Substitutions in a minibinder against a winged helix-turn-helix regulator

Our target is a winged helix-turn-helix transcriptional regulator from the Bacteroidota/Chlorobiota group.

Target sequence: MPVTKKQPIKKEECTQYMLPLRDALNVLSGKWKIIILLALSMKDYRFKELQGEIDGIAAKMLSKELKELEENELIKRTVYDTMPIAIVYSITPYGKSLENVIEELRKWGLKHRKRIIKPVGGVIF

Starting binder: DRERELRREFNRDFDEFERALARLQRAVDRLSESPTRDSLERFERELERFKQALKRLARSFRRLVEYRRARRARRGDDDDDDDDD

This is the structural model for those sequences.
């Protein structure tokens, strides 16, 4: 059984694995984005409805946050050609996948631990 | 009242989520800069804390929203979507 106290991992390789996680966490940073995503995971909302569900958010801030979430493809803005015109916000399948991201991070951490942290230092008896 | 209690739970869980997110972000940076047993163990602890904080936040938010909807329905306000000015 090979005894490996530590397999050095190149910093660049670790950065490549962690960079997508950093990007995902940065998207969630900010006071309101996670609350907006939680609301939209429950149902589709019009702007005023969504503002009413989120205590204390100003309309200008909600508009900004929705634009950023849409740019990151976490939500979708749909315009219905009705009288009057209806604009509805909904979460995307990508936005819903946050729980899967957490599970994949756990799986990666377990695989990484097996590479770095070995059972008792190669002495089997 | 009941809604105020639910709002307090939500606000507490939101504060915990924000702290857990910040801690996880720092743990990711440490692991990226110095991949060691210590930095990996920190990352795993903070990931688990973040997971639990997110689950609590989602639960308390859902309870608050569902309570508000149920209260509207009991009062006979079936037109809660009629704010289409």
């Amino acid at each position: 059984m090979p005894v490996t106290k530590k397999q050095p991992i190149k910093k660049e390789e670790c950065t490549q694995y962690m960079l997508p996680l950093r990007d995902a966490l940065n998207v969630l940073s900010g006071k309101w984005k996670i609350i907006i995503l939680l609301a939209l995971s429950m149902k589709d909302y019009r702007f005023k409805e969504l503002q009413g569900e989120i205590d204390g958010i100003a309309a200008k801030m909600l508009s900004k946050e929705l634009k950023e979430l849409e740019e990151n493809e976490l939500i979708k803005r749909t315009v219905y050609d009705t009288m009057p015109i209806a604009i509805v916000y909904s979460i995307t399948p990508y936005g819903k996948s946050l729980e899967n991201v957490i599970e994949e991070l756990r799986k990666w951490g377990l695989k990484h631990r097996k590479r770095i942290i070995k059972p008792v230092g190669g002495v089997i008896f | 009242d009941r809604e105020r209690e639910l709002r307090r739970e939500f606000n507490r869980d939101f504060d915990e989520f924000e702290r857990a997110l910040a801690r996880l972000q720092r743990a990711v940076d440490r692991l990226s800069e110095s991949p060691t047993r210590d930095s990996l163990e920190r990352f795993e602890r903070e990931l688990e804390r973040f997971k639990q904080a997110l689950k609590r936040l989602a639960r308390s938010f859902r309870r608050l929203v569902e309570y508000r909807r149920a209260r509207r329905a009991r009062r006979g306000d079936d037109d809660d979507d009629d704010d289409d000015d």

Every structure here is a computed model of the complex, and every binding outcome is a prediction rather than a measurement.

We begin with p.Leu31Phe and p.Val65Arg in the binder, and the modelled interface deteriorates. Phe31 adds a contact with target Trp108. Arg65 hydrogen-bonds to target Tyr45 but gives up valine's packing against target Glu53, whose backbone also loses its hydrogen bond from binder Arg68. Those losses may outweigh the additions, and the start remains the running best.

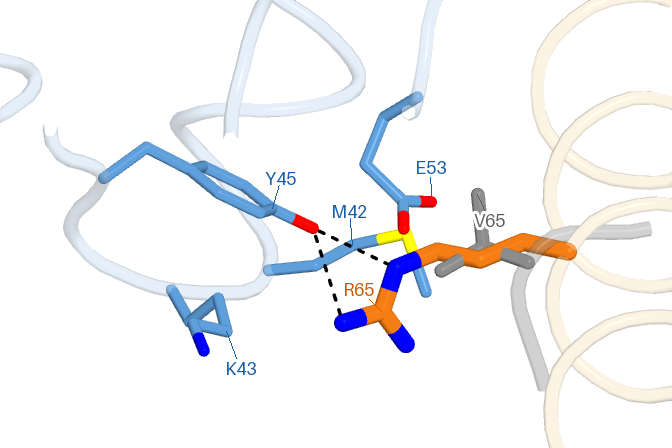
Here is p.Val65Arg near target Met42, Tyr45 and Glu53, with the old side chain gray, the new one orange and target residues blue. Each close-up shows one of several predicted models, with close polar atoms joined by dashes; the description keeps to bonds found in a majority of the models.

Step two combines p.Phe10Ile, p.Glu41Met and p.Glu44Phe, for a large predicted loss. The binder's Met41 and Phe44 find new packing, but position 44 loses its salt bridge to target Arg113, and the shorter Ile10 no longer reaches target Ile35. The missing ring at position 10 is one plausible cost.

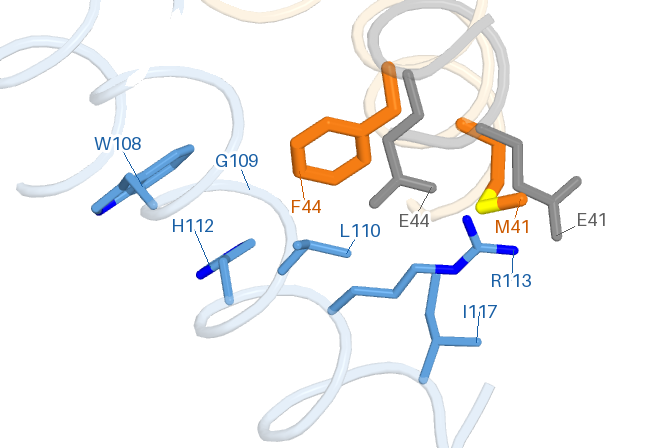
The substitutions p.Glu44Phe and p.Glu41Met appear with target Trp108, His112, Arg113 and Ile117.

Next, p.Glu44Trp, p.Ala58Gln and p.Phe61Glu are computed to be strongly unfavorable. This variant cannot be placed reliably, so its contacts are unknown. Binder Phe61 had rested on target Ile35, Leu38, Ala39 and Met42, a hydrophobic patch that probably suits a carboxylate poorly.

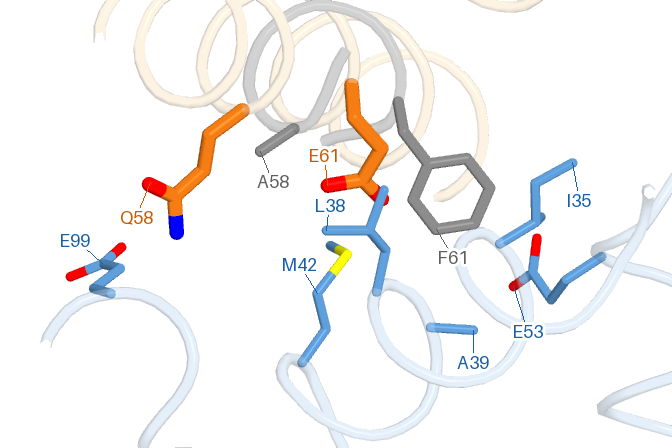
Overlaid on the earlier pose, p.Phe61Glu and p.Ala58Gln appear with target Ile35, Leu38, Ala39 and Met42.

With p.Val28Met and p.Leu31Thr, predicted binding is about the same. Binder Met28 extends to target Leu25 as binder Gln25 leaves it, while Thr31 keeps target Met18 and loses Cys14. The packing seems merely redistributed, and we keep neither substitution.

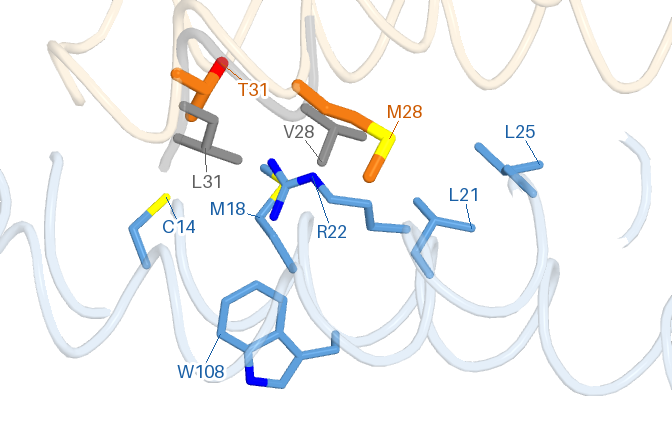
We see p.Val28Met and p.Leu31Thr beside target Cys14, Met18 and Leu25.

Step five brings p.Leu31Tyr, p.Leu40Asp and p.Arg69Glu, with little expected effect. On the binder, Tyr31 keeps leucine's partners, Asp40 loses contact with target Arg113, and Glu69 turns a like-charge encounter with target Lys43 into a salt bridge. These effects may cancel, and we stay with the starting design.

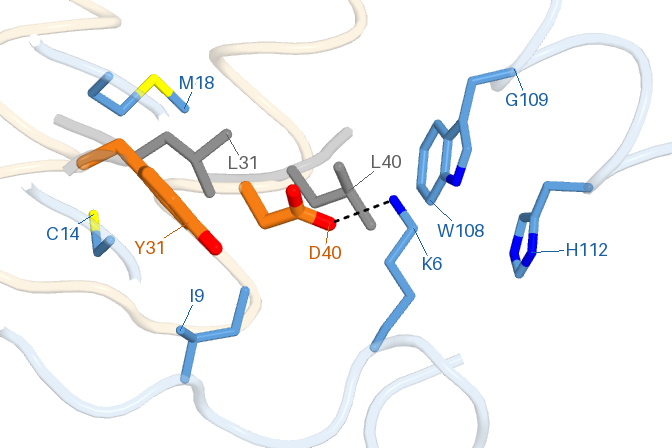
This view shows p.Leu31Tyr and p.Leu40Asp with target Ile9, Cys14 and Met18.

Now take p.Ser32Leu and p.Glu44Gln: the design is predicted to bind better. Near the end of the binder's first helix, Ser32 had hydrogen-bonded to target Arg22. Leucine instead lies across target Thr15, Met18, Leu19 and Arg22, plausibly covering more nonpolar surface. In the second helix, Gln44 exchanges the salt bridge to target Arg113 for packing against Gly109. We cannot separate their contributions, and both enter the running best.

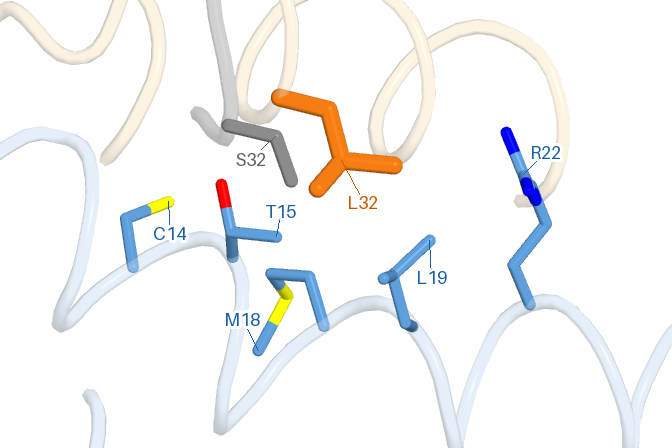
Target Thr15, Met18, Leu19 and Arg22 surround p.Ser32Leu.

Step seven, p.Glu18Met, p.Leu31Met and p.Gln52Gly, gives a predicted gain. The contacts do not explain it. Binder Met31 meets target Cys14 and Met18 just as leucine did, binder position 18 only grazes the target before and after, and position 52 has no lasting partner. All three carry forward into the running best.

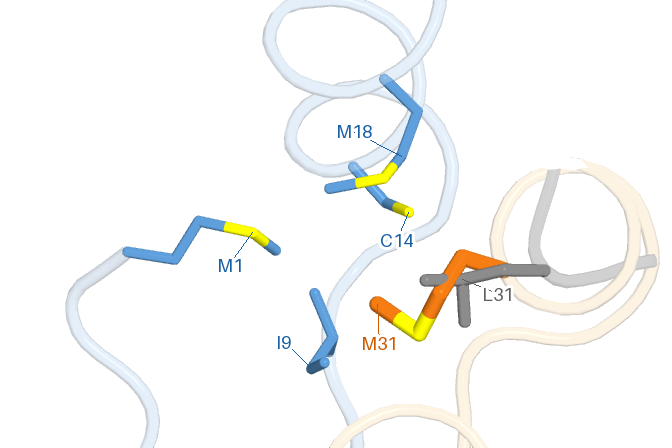
Here p.Leu31Met is drawn with target Ile9, Cys14 and Met18.

Adding p.Arg7Lys, p.Phe14Asn and p.Gln25Ile is computed to be roughly neutral. Binder Lys7 forms a salt bridge with target Asp55. Meanwhile, Asn14 surrenders nearly all the ring's packing on target Lys31, Ile34 and Ile35, and Ile25 loses a hydrogen bond to target Asn26. These losses appear tolerable in this combination, but the running best is unchanged.

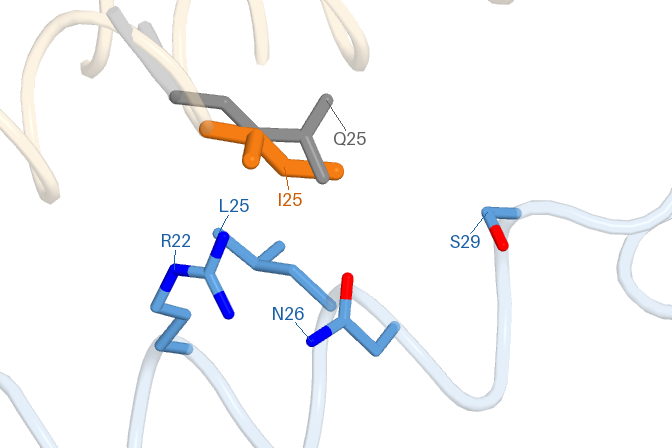
Target Leu25 and Asn26 accompany p.Gln25Ile.

In step nine, p.Phe17Met, p.Leu32Ser and p.Phe61Met are expected to hurt considerably. Restoring serine at binder position 32 replaces leucine's broad packing with a backbone hydrogen bond to target Thr15. Both methionines keep the partners of the rings they replace, though flexible chains may fill those spaces less well. Any of the three could contribute, and we discard them.

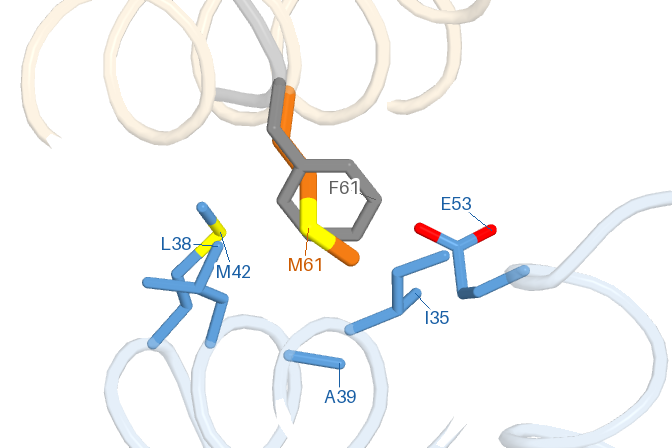
We see p.Phe61Met among target Ile35, Leu38, Ala39 and Met42.

With p.Leu21Glu and p.Val65Ala, the modelled interface deteriorates sharply. Binder Leu21 had nestled against target Leu25 and Leu28, while glutamate only brushes Leu25, presumably because charge suits that surface poorly. Binder Ala65, like arginine earlier, loses target Glu53, and the hydrogen bond from binder Arg68 disappears again. Valine may help hold that region together.

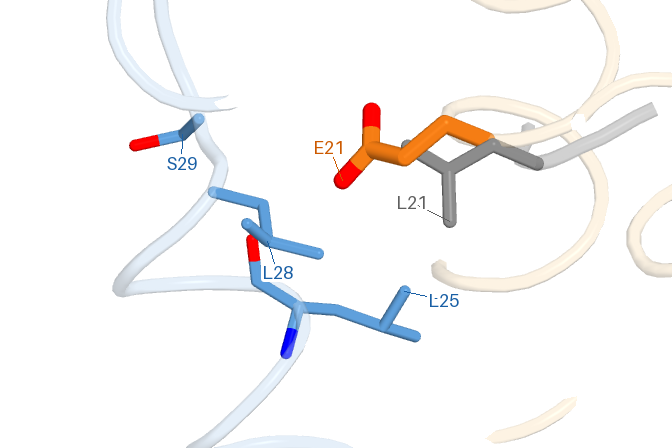
This is p.Leu21Glu beside target Leu25, Leu28 and Ser29.

Step eleven, p.Leu24Phe, p.Phe50Leu and p.Arg69Trp, leaves predicted binding much as it was. Binder Trp69 removes the like charge near target Lys43, packs against Met42 and hydrogen-bonds to Glu53. Binder Phe24 gains target Leu21, but the binder's own Leu21 loses its packing and position 50 loses its faint contacts. The trade looks even and is not kept.

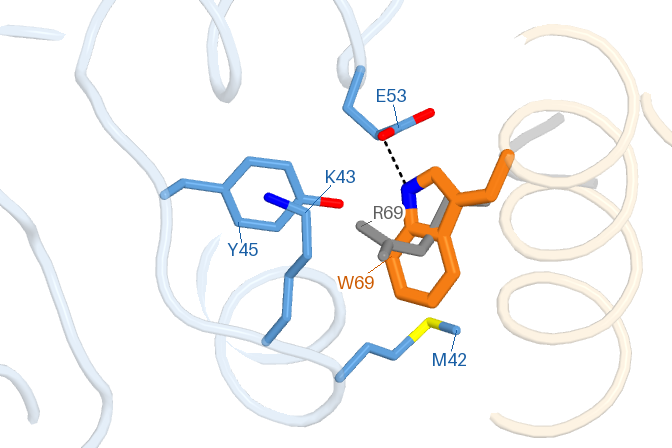
Target Met42, Lys43 and Glu53 frame p.Arg69Trp.

The pair p.Arg7Lys and p.Lys51Gly brings no clear predicted gain or loss. Binder Lys7 again pairs with target Asp55, Gly51 skims target Ile102, and binder Leu21 slips off target Leu28. That salt bridge has now appeared twice without a net benefit, so it may be worth little, and Arg7 stays.

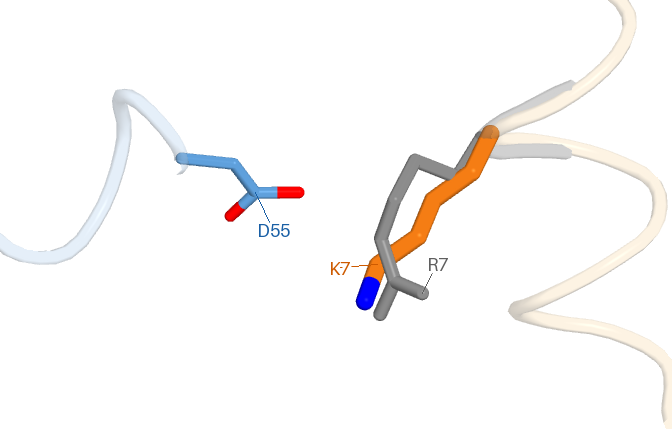
With the old binder overlaid on the new pose, p.Arg7Lys appears beside target Asp55.

Next come p.Leu24Phe, p.Arg37Val and p.Leu57Asp, and the design is predicted to bind far worse. Binder Phe24 repeats its contacts from a neutral step, and position 37 loses only a glancing contact with target Lys5. Suspicion therefore falls on Asp57, which puts a charge where leucine packed against target Ile34 and Leu38, and hardly reaches either.

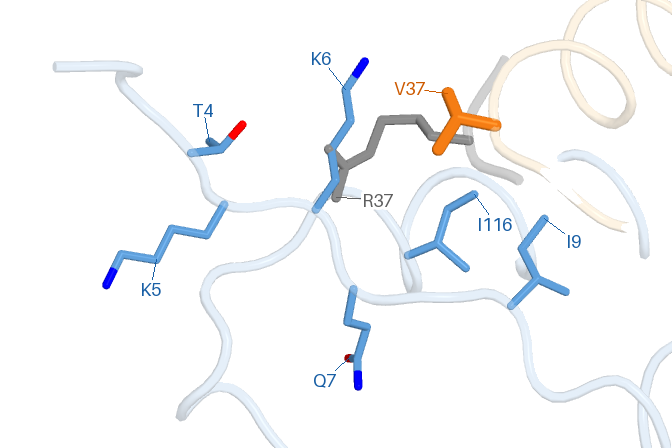
Here is p.Arg37Val with target Lys5, Ile9 and Ile116.

In step fourteen, p.Glu66Asn and p.Asp81Asn are expected to make little difference. Binder position 66 grazes target Met42 either way, and position 81 loses a marginal contact with target Glu49. These charges seem peripheral, and the running best stands.

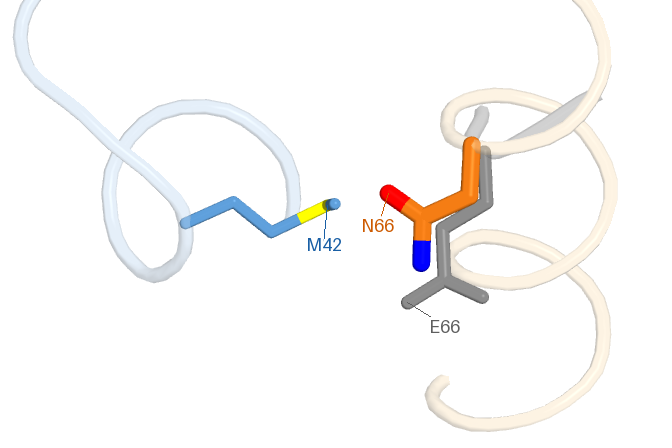
Target Met42 is shown next to p.Glu66Asn.

For p.Pro35Glu and p.Lys55Arg, we get a predicted loss. In the binder's loop, Pro35 had touched target Ile9, Lys11 and Cys14, whereas glutamate keeps only Cys14. Binder Leu40 also loses target Ile9, and position 55 drops a faint contact with target Glu99. Proline's rigid ring may shape the turn for this surface.

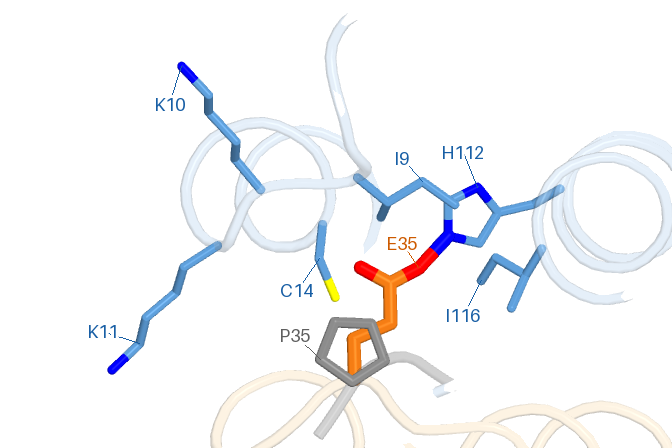
We see p.Pro35Glu near target Ile9, Lys11 and Cys14.

Together, p.Leu47Val, p.Leu57Thr and p.Glu66Ile are computed to be unfavorable. Binder position 47 switches from target Ile102 to Arg106, and position 66 stays marginal. The smaller, more polar Thr57 leaves target Ile34 and scarcely meets Leu38, again suggesting that this patch suits leucine.

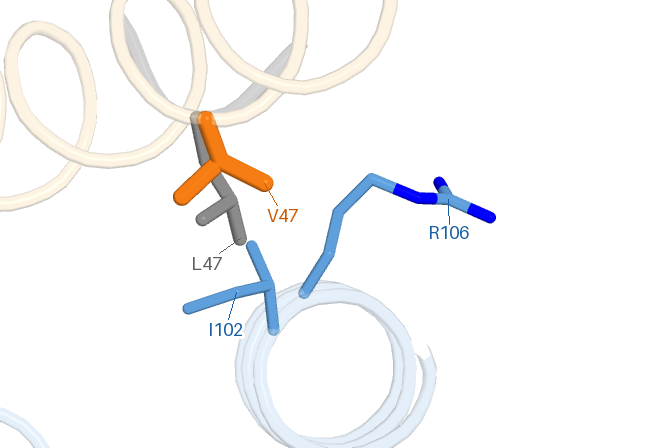
Target Ile102 and Arg106 appear with p.Leu47Val.

Step seventeen makes p.Phe17Lys and p.Met18Arg, which are expected to hurt. Binder Lys17 still touches target Ile34, but offers a charged chain in place of a ring. Binder Arg18 packs against target Lys31, bringing positive charges together. Repulsion and poorer hydrophobic packing are both plausible causes.

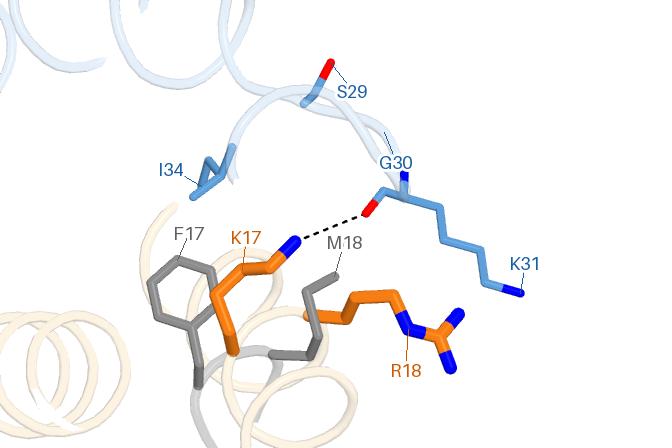
This view shows p.Phe17Lys and p.Met18Arg with target Ser29, Lys31 and Ile34.

With p.Leu54Met and p.Leu57Tyr, the predicted loss is large. Binder Met54 leaves target Ile34, while Tyr57 keeps target Ile34 and Leu38. Nearby, binder Phe14, Leu21 and Phe61 each lose some packing. Tyrosine's bulk may crowd the cluster, although the methionine could also be responsible.

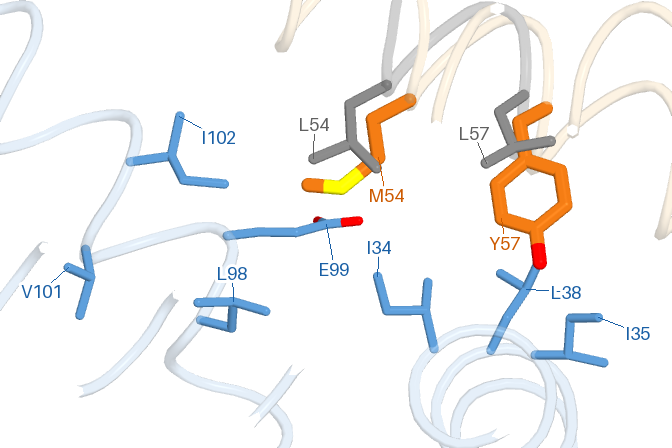
Here p.Leu57Tyr and p.Leu54Met appear with target Ile34, Ile35, Leu38 and Glu99.

Step nineteen introduces p.Phe10Val and p.Arg68Tyr, and the modelled interface deteriorates greatly. Binder Val10 fails to reach target Ile35, just as isoleucine did. Binder Tyr68 loses both arginine's salt bridge to target Asp55 and its hydrogen bond to the Glu53 backbone. Either substitution could account for the result.

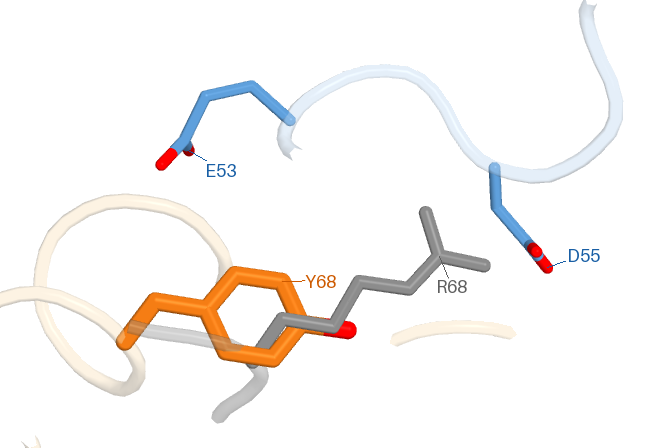
Target Glu53 and Asp55 are drawn beside p.Arg68Tyr.

The overall best is thus the design from step seven, carrying p.Glu18Met, p.Leu31Met, p.Ser32Leu, p.Glu44Gln and p.Gln52Gly. It is predicted to bind far better than the start.

Final binder: DRERELRREFNRDFDEFMRALARLQRAVDRMLESPTRDSLERFQRELERFKGALKRLARSFRRLVEYRRARRARRGDDDDDDDDD

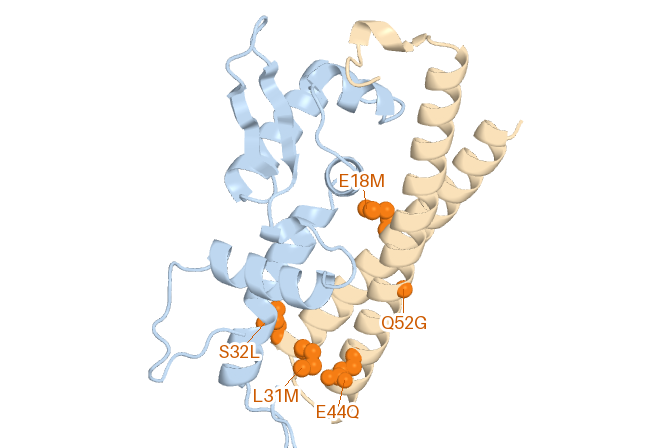
The whole final complex shows the target in pale blue and the binder in pale orange, with side chains that differ from the start as orange spheres.

So what does this target want? Bearing in mind that the substitutions came in groups, the predictions favor a long, closely fitted hydrophobic face. On the binder, that means aromatic rings at positions 10, 17 and 61 and leucines at 54 and 57, covering the target patch from Ile34 to Met42. It also means leucine at 21 against target Leu25, leucine at 32 across target Thr15, Met18, Leu19 and Arg22, and proline at 35 in the turn. Binder position 31 seems more permissive, with methionine in the best design.

At the polar edge, the predictions favor binder Val65 and Arg68 facing target Glu53 and Asp55. They disfavor charges at binder positions 17, 21, 57 and 61, smaller side chains at 10, a bulky ring at 57, and positive charge beside target Lys31. New contacts elsewhere are generally not expected to make up for disturbing this packing.